Biochemist: The target is a SUKH-3 domain-containing protein from Actinomycetes.

Target sequence: MDLDVSSESRAALAAQGWTKDRSVDVSALIGRLEAVGFRVDDWMRGVLGSLVGIRVSPVNEDGVNFQNGDPFVVDPLAIGVRHFSEARELQDRFKVTFCPLGWWLCRSHVYFSTEGPVVASLPGVIWHVGSTLSEAIDMMLLGNRPLVRLLSEDGMESRDF

Starting antibody Fv, numbered sequentially along each chain: VH: EVHLLESGGNLVQPGGSLRLSCAASGFIIRRRTISWVRQAPGKGLEWVSGVNFPLNRIDYADAVKGRFTITRDNSKNTLYLQMNSLRAEDTAIYYCAKDYDEGSPKSLGSWGQGTLVTVSS VL: DIQMTQSPSSLSASVGDRVTITCQASQDTRGYLAWYQQKPGKAPELRIYDATDLVTGVPSRFSGSGSGTDFTFTISSLQPEDIATYYCQQAKGVPLTFGPGTKVDIK

Predicted complex (target, then binder):
């Protein structure tokens, strides 16, 4: 699967063994996600097959938009199996079908969708990571935009996509 | 190796003030969620306050709101808890705690040894 | 605010016994629940995070289970070094809240 990411992001993924032809067998993994209640379409299967097991440190830990020393880790089972009620709340709120992807900043749970949006969920806050998967990967690896809060526990910010 | 060292606990009269310090080593304090948790003698654990990463939002328990203030000195890798208008019910061991690297930021993975605050006439 | 309860408040068991502690939250925690062990005179130590996951290096005799609002902490074979007070904690939102604790002793 070819990802429409920046050349800098592509280099960072490649340094961790990723190629456009990478395809890991994710059938057992998807079976476990579906048993919990996720719906994983063919495009989502392709994404997981390309990325599962990839771990990438941020390109710049002290960026002007925000500081991040936490890697992006593609491990959908680590978050999806236990936290399905979190995913259901996100799907109901944002009207998209989410699939778990892995972890990012502050061990947030990253969910992606065929509709495009990618969010990262923490207790008490939801980040907009990107409007497409490729935009979200660039965000997570490069920190190229300010963090956008979609929801905060203090109730000060709330917005739709 | 991750370490947290609290200091500044003392005997103080009601209405008095203290400043607690939490010196961190083995990690960069501005890049983690840090909490203050207290334990009154013979009692359970009570969360007091914390600073969240990456938003740097500071939250306080209702019992201490308006009296306690967190500050952070990143150059010294140290978090402070300024405690004013102290009351007898503030008597406790005060711990600082760092999030857990592999869990949610509100799980408290590393703890200091605590510093004792006694508020007594 | 999410209120936390634990049961029992204390227990005594023999070395090798299975020990079970329960914890209830007043609201759905979305799987964000932690268990701490506090030995006498020591700081608490995280043993379980996200309801079921063992902290690296924690012995496999410790386990956590449950979801939503109802959680269980189990020691499959109690050892002398497990004498402690155990606390659950919801990690879903501020204020963070702890259960009242369960004191575990050896007979």
């Amino acid at each position: 699967m070819d990802l429409d990411v920046s050349s800098e992001s592509r280099a960072a993924l490649a340094a961790q063994g990723w190629t456009k032809d990478r395809s890991v067998d994710v059938s057992a993994l998807i079976g476990r996600l579906e048993a919990v209640g996720f719906r994983v379409d063919d495009w989502m299967r392709g994404v997981l097959g390309s990325l599962v097991g990839i771990r990438v440190s941020p390109v710049n830990e002290d960026g002007v938009n925000f500081q991040n020393g936490d890697p992006f880790v593609v491990d959908p089972l680590a978050i999806g199996v236990r936290h399905f009620s979190e995913a259901r709340e996100l799907q109901d709120r944002f009207k998209v079908t989410f699939c778990p992807l892995g972890w990012w900043l502050c061990r947030s749970h990253v969910y992606f969708s065929t509709e495009g949006p990618v969010v990262a969920s923490l207790p008490g806050v939801i980040w907009h990571v990107g409007s497409t998967l490729s935009e979200a990967i660039d965000m997570m690896l490069l920190g190229n935009r300010p963090l956008v809060r979609l929801l905060s526990e203090d109730g000060m910010e709330s917005r739709d996509f | 190796e991750v370490h947290l060292l609290e200091s500044g606990g003392n005997l103080v009269q009601p209405g008095g003030s203290l400043r607690l310090s939490c010196a961190a080593s083995g990690f960069i304090i501005r890049r983690r969620t840090i909490s203050w948790v207290r334990q009154a003698p013979g009692k359970g654990l009570e969360w007091v306050s914390g600073v969240n990463f990456p938003l740097n939002r500071i939250d306080y328990a209702d019992a201490v709101k308006g009296r306690f203030t967190i500050t952070r000195d990143n150059s010294k890798n140290t978090l402070y808890l300024q405690m004013n208008s102290l009351r007898a019910e503030d008597t406790a061991i005060y711990y600082c705690a760092k999030d857990y690297d592999e869990g949610s930021p509100k799980s408290l993975g590393s703890w200091g040894q605590g510093t004792l605050v006694t508020v007594s006439s | 605010d999410i209120q936390m309860t634990q049961s029992p408040s204390s227990l005594s068991a023999s070395v090798g016994d299975r020990v079970t502690i329960t914890c209830q939250a007043s609201q759905d925690t979305r799987g964000y629940l932690a268990w701490y062990q506090q030995k006498p005179g020591k700081a608490p130590e995280l043993r379980i995070y996200d309801a079921t996951d063992l902290v690296t290096g924690v012995p496999s005799r410790f386990s956590g289970s449950g979801s939503g609002t109802d959680f269980t902490f189990t020691i499959s074979s109690l050892q002398p070094e497990d004498i402690a007070t155990y606390y659950c904690q919801q990690a879903k939102g501020v204020p963070l809240t702890f259960g009242p604790g369960t004191k575990v002793d050896i007979k």

Structural biologist: All structures and binding changes here are computed rather than measured, with outcomes reflecting how a prediction model rates each variant's interface.

Biochemist: What does L:T52A do, in the light chain's CDR-L2?

Structural biologist: L:Thr52 hydrogen-bonds to the target's Arg82. The mutation is predicted to improve binding, and this variant becomes the current lead. Alanine rests against Arg82 instead, which suggests that a small nonpolar contact suits this spot better than a hydroxyl that must shed water to bond.

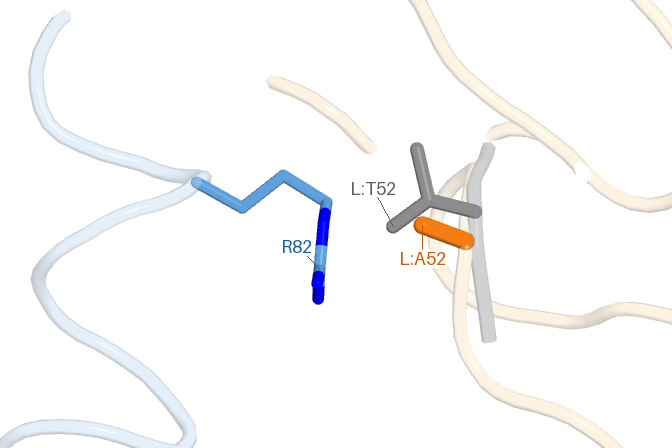
L:T52A beside target Arg82, with the old side chain in gray, the new one in orange and target residues in blue. Dashes in these pictures mark polar contacts in a single prediction; the text counts only contacts that most of the models share.

Biochemist: And H:D99E, in the heavy chain's CDR-H3?

Structural biologist: H:Asp99 has no consistent contact with the target. The variant scores level with the current lead and is not kept. The longer glutamate reaches a salt bridge with target Arg107, but the pose shifts and H:Arg32 comes close to that same arginine. Repulsion between the two may cancel the gain.

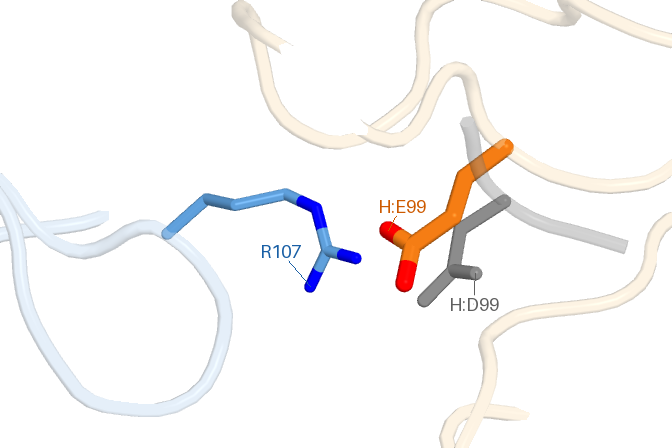
H:D99E with target Arg107.

Biochemist: What about L:Y32Q, in CDR-L1?

Structural biologist: L:Tyr32 lies against the target's His83, Glu86, His109 and Pro123, and hydrogen-bonds to Glu86 and His109. Replacing it is predicted to be very harmful, so tyrosine stays. The variant cannot be placed reliably on the target, leaving its contacts unknown. Glutamine can form hydrogen bonds, but probably cannot replace a broad ring that fills the site and positions a hydroxyl.

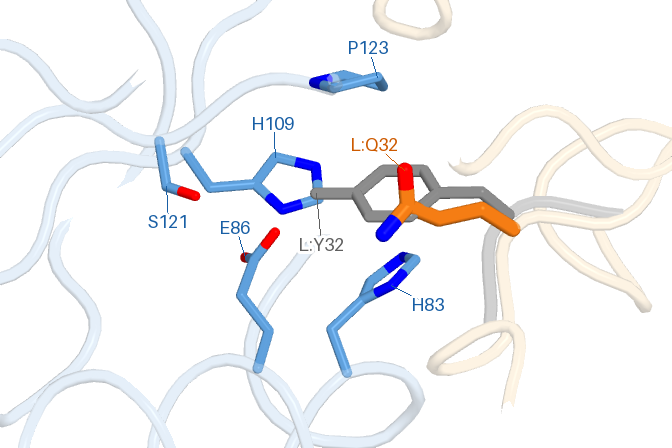
L:Y32Q laid onto the earlier design's pose, among target His83, Glu86, His109, Ser121 and Pro123.

Biochemist: How does H:K106R fare, in CDR-H3?

Structural biologist: In the current lead, H:Lys106 only grazes target Pro123. The arginine variant is predicted to bind more tightly and takes over as the lead. It packs against Pro123 and forms a salt bridge with target Glu153. The charge is unchanged, so the benefit likely comes from arginine's longer reach and flat guanidinium group.

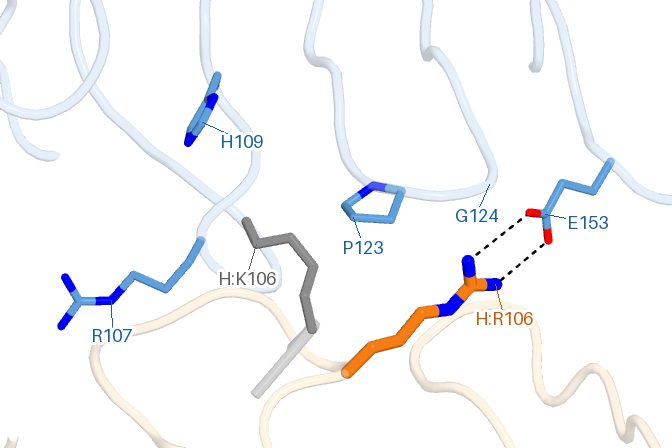
H:K106R with target Arg107, His109, Pro123, Gly124 and Glu153.

Biochemist: What happens with H:F53G, in CDR-H2?

Structural biologist: H:Phe53 sits against the target's Gln67, Leu105 and Cys106. Its removal is predicted to be harmless but brings no gain, so it is not carried forward. Glycine makes no lasting contact, and the pose shifts: H:Leu55 replaces H:Pro54 against target Trp127, while L:Tyr32 gains packing with target Glu86. These adjustments may compensate for the missing ring.

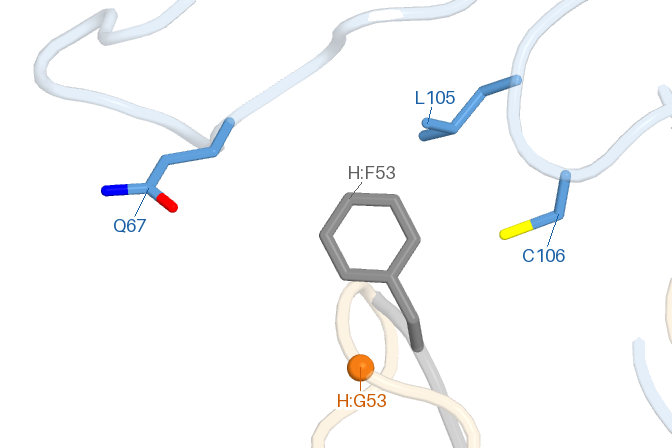
H:F53G with target Gln67, Leu105 and Cys106.

Biochemist: And L:D53N, in CDR-L2?

Structural biologist: L:Asp53 forms a salt bridge with target Arg82. Predicted binding is about the same, and the current lead stands. The neutral asparagine has no stable target contact, so the bridge seems to add little, perhaps because water competes well for both charges.

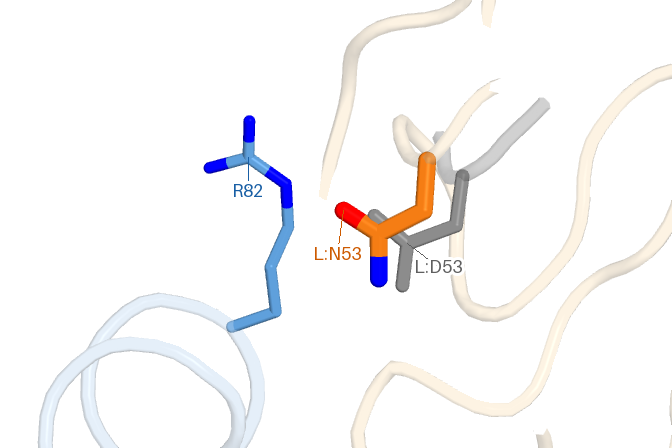
L:D53N with target Arg82.

Biochemist: What does L:D28N do, in CDR-L1?

Structural biologist: L:Asp28 sits near another negative charge, the target's Glu89. The mutation is predicted to impair binding and is dropped. Asparagine only brushes target Ser85 and Glu89. Removing a repulsion would ordinarily be expected to help, and the contacts do not explain this result.

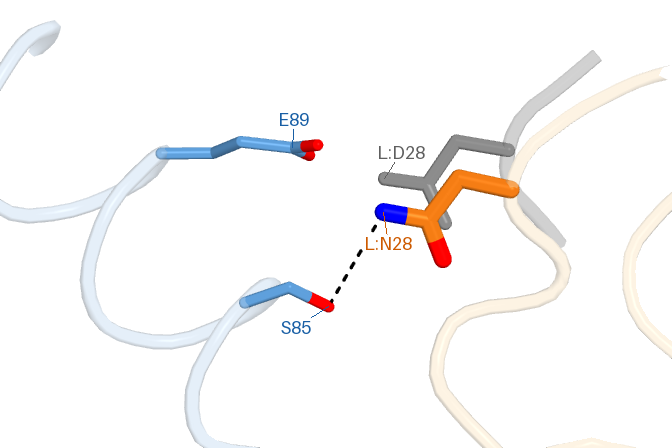
L:D28N with target Ser85 and Glu89.

Biochemist: What about H:D99E on the current lead, which now has H:Arg106?

Structural biologist: H:Asp99 still lacks a regular partner on the target. This time the variant scores above the current lead and replaces it. Glutamate again bridges to target Arg107, and the backbones of H:Tyr100 and H:Gly103 now hydrogen-bond to that arginine too. L:Tyr32 also gains packing against target Glu86. Only H:K106R distinguishes this from the earlier H:D99E variant, so H:Arg106 may hold the loop where it can gather around Arg107. A mutation's value can depend on the sequence around it.

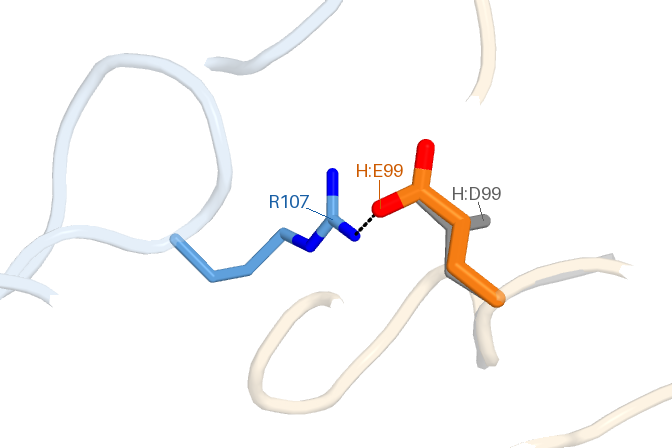
H:D99E shown beside target Arg107.

Biochemist: How about H:R31G, in CDR-H1?

Structural biologist: H:Arg31 makes salt bridges with the target's Glu61 and Asp62. The variant scores about even with the current lead and is not adopted. Glycine just skims target Gln67, and some light-chain contacts are lost. However, H:Arg30 picks up a bridge to target Asp62, and H:Arg32 one to target Asp70, though it also nears target Arg107. The neighboring arginines appear able to cover for one another along this acidic patch.

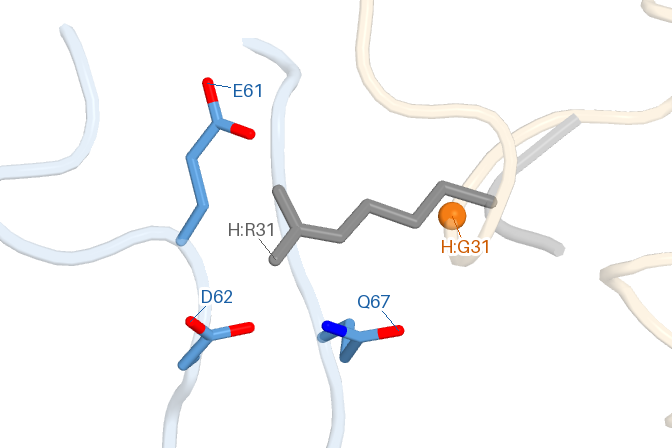
H:R31G with target Glu61, Asp62 and Gln67.

Biochemist: And H:Y100L, in CDR-H3?

Structural biologist: H:Tyr100 hydrogen-bonds to target Arg107 through its backbone. The leucine variant is predicted to bind far more weakly, so tyrosine is retained. Leucine has no persistent target contact, the bridge from H:Glu99 to Arg107 disappears, and CDR-H2 loses some packing, although other contacts form in CDR-H1 and CDR-H2. Leucine has the same backbone atoms, so I infer that the tyrosine side chain supports the loop's shape.

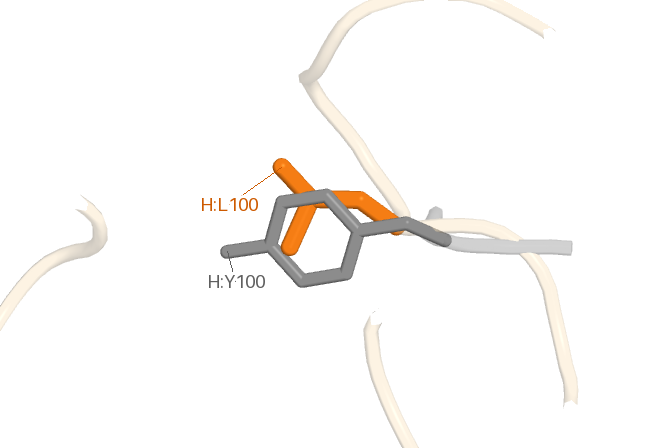
H:Y100L, with no target residue near enough to be drawn.

Biochemist: What happens with L:D50Q, in CDR-L2?

Structural biologist: L:Asp50 makes a backbone hydrogen bond to target Arg82. The variant scores below the current lead and is set aside. Glutamine keeps that bond, leans on Arg82, and adds hydrogen bonds to the target's His83, His109 and Ala78 backbone. Yet the pose shifts. While CDR-H1 gains contacts, H:Phe53, H:Gly103 and H:Arg106 lose theirs with target Cys106, Arg107 and Pro123, respectively. Accommodating the longer side chain probably costs more than its new bonds return.

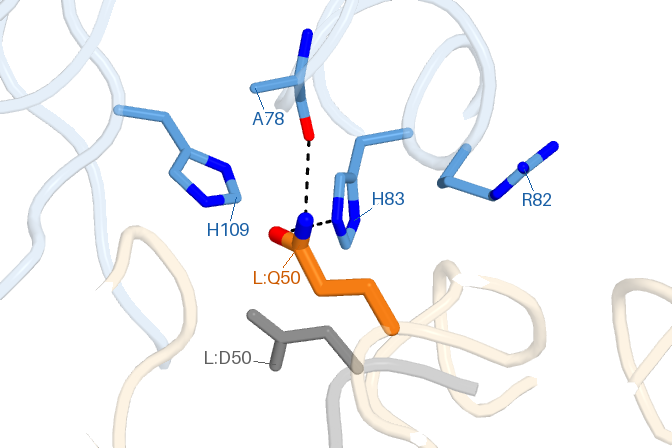
L:D50Q with target Ala78, Arg82, His83 and His109.

Biochemist: And L:D50E, at the same position?

Structural biologist: The starting point is again L:Asp50, with its backbone bond to target Arg82. This mutation is predicted to impair binding severely, and aspartate stays. Glutamate makes only glancing contact with the target's Arg82, His83 and His109. Despite some gains elsewhere, both H:Glu99 and H:Tyr100 lose their bonds to target Arg107. Both longer replacements do worse, charged or neutral, which suggests that a short side chain matters here.

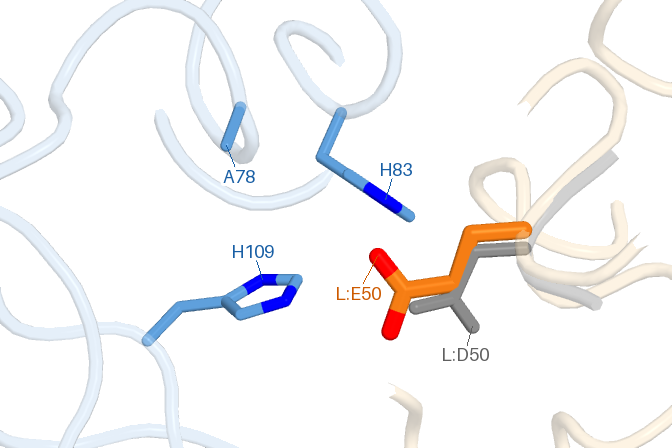
L:D50E with target Ala78, His83 and His109.

Biochemist: What does H:R106H do, back in CDR-H3?

Structural biologist: H:Arg106 lies against target Pro123 and pairs with target Glu153. Histidine scores far below the current lead, so arginine remains. The Pro123 packing survives, but the salt bridge goes, as does the backbone bond from H:Tyr100 to target Arg107. Histidine is shorter and mostly neutral. Given that lysine also trails arginine, the position seems to favor a positive charge with arginine's reach and shape.

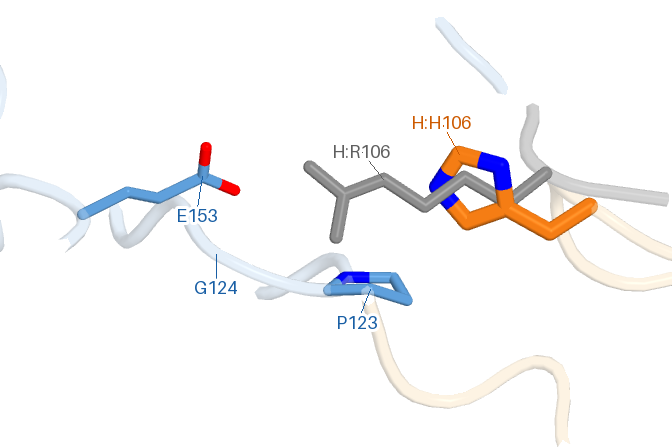
H:R106H with target Pro123, Gly124 and Glu153.

Biochemist: How does L:R30H fare, in CDR-L1?

Structural biologist: L:Arg30 packs against the target's Glu86 and Glu89, forms a salt bridge with Glu89, and bonds through its backbone to target His83. The mutation is predicted to be helpful and joins the current lead. Histidine keeps the backbone bond and settles against target Ser85 and Glu86. The bridge is gone, but L:Asp28 is also no longer close to Glu89. A snugger fit may explain the gain. Reduced repulsion could contribute, though L:D28N cautions against that explanation alone.

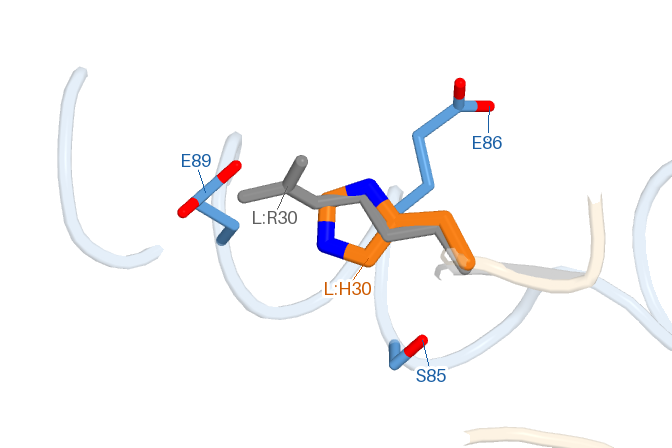
L:R30H with target Ser85, Glu86 and Glu89.

Biochemist: And L:D53V, in CDR-L2?

Structural biologist: L:Asp53 still pairs with target Arg82. Valine is predicted to be harmless, with no advantage, so the current lead is unchanged. It scarcely reaches Arg82. As with asparagine, the salt bridge appears dispensable.

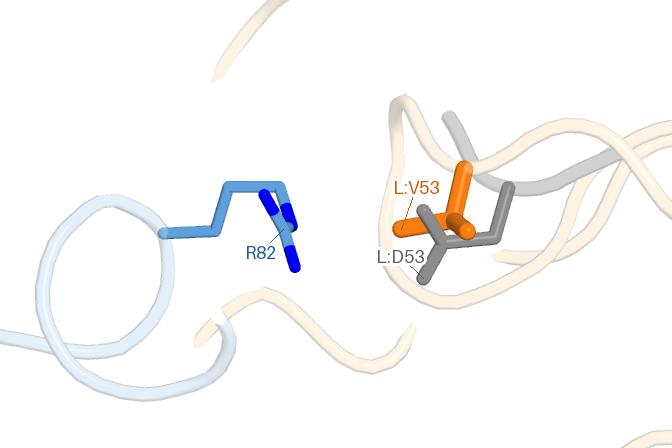
L:D53V with target Arg82.

Biochemist: Which design comes out best overall?

Structural biologist: The one carrying L:T52A, H:K106R, H:D99E and L:R30H. It is predicted to bind far more tightly than the starting antibody, and its interface is modelled with confidence.

Final sequence: VH: EVHLLESGGNLVQPGGSLRLSCAASGFIIRRRTISWVRQAPGKGLEWVSGVNFPLNRIDYADAVKGRFTITRDNSKNTLYLQMNSLRAEDTAIYYCAKEYDEGSPRSLGSWGQGTLVTVSS VL: DIQMTQSPSSLSASVGDRVTITCQASQDTHGYLAWYQQKPGKAPELRIYDAADLVTGVPSRFSGSGSGTDFTFTISSLQPEDIATYYCQQAKGVPLTFGPGTKVDIK

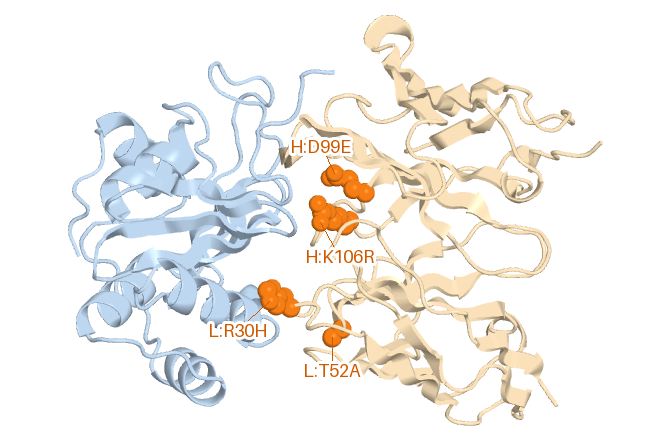
The whole final complex, with the target in pale blue, the binder in pale orange and the side chains that differ from the start as orange spheres.

Biochemist: So what does this target want from a binder?

Structural biologist: The predictions favor a CDR-H3 that surrounds target Arg107, using glutamate at H:99 and backbone hydrogen bonds from the residues that follow. They favor tyrosine at H:100, probably for loop shape, and arginine at H:106 to reach target Pro123 and Glu153. In the light chain, they favor tyrosine at L:32 for packing and hydrogen bonds around target Glu86 and His109, histidine at L:30 against the target's helix, a small alanine at L:52, and aspartate at L:28 and L:50.

The basic CDR-H1 and the hydrophobic residues of CDR-H2 also meet the target, but H:Arg31 and H:Phe53, like L:Asp53, can each be replaced singly at little predicted cost. The predictions argue against lengthening L:Asp50, changing L:Asp28 to asparagine, shortening H:Arg106, or giving up the ring of L:Tyr32 or H:Tyr100. New contacts appear most useful when they leave the CDR-H3 hold on the target intact.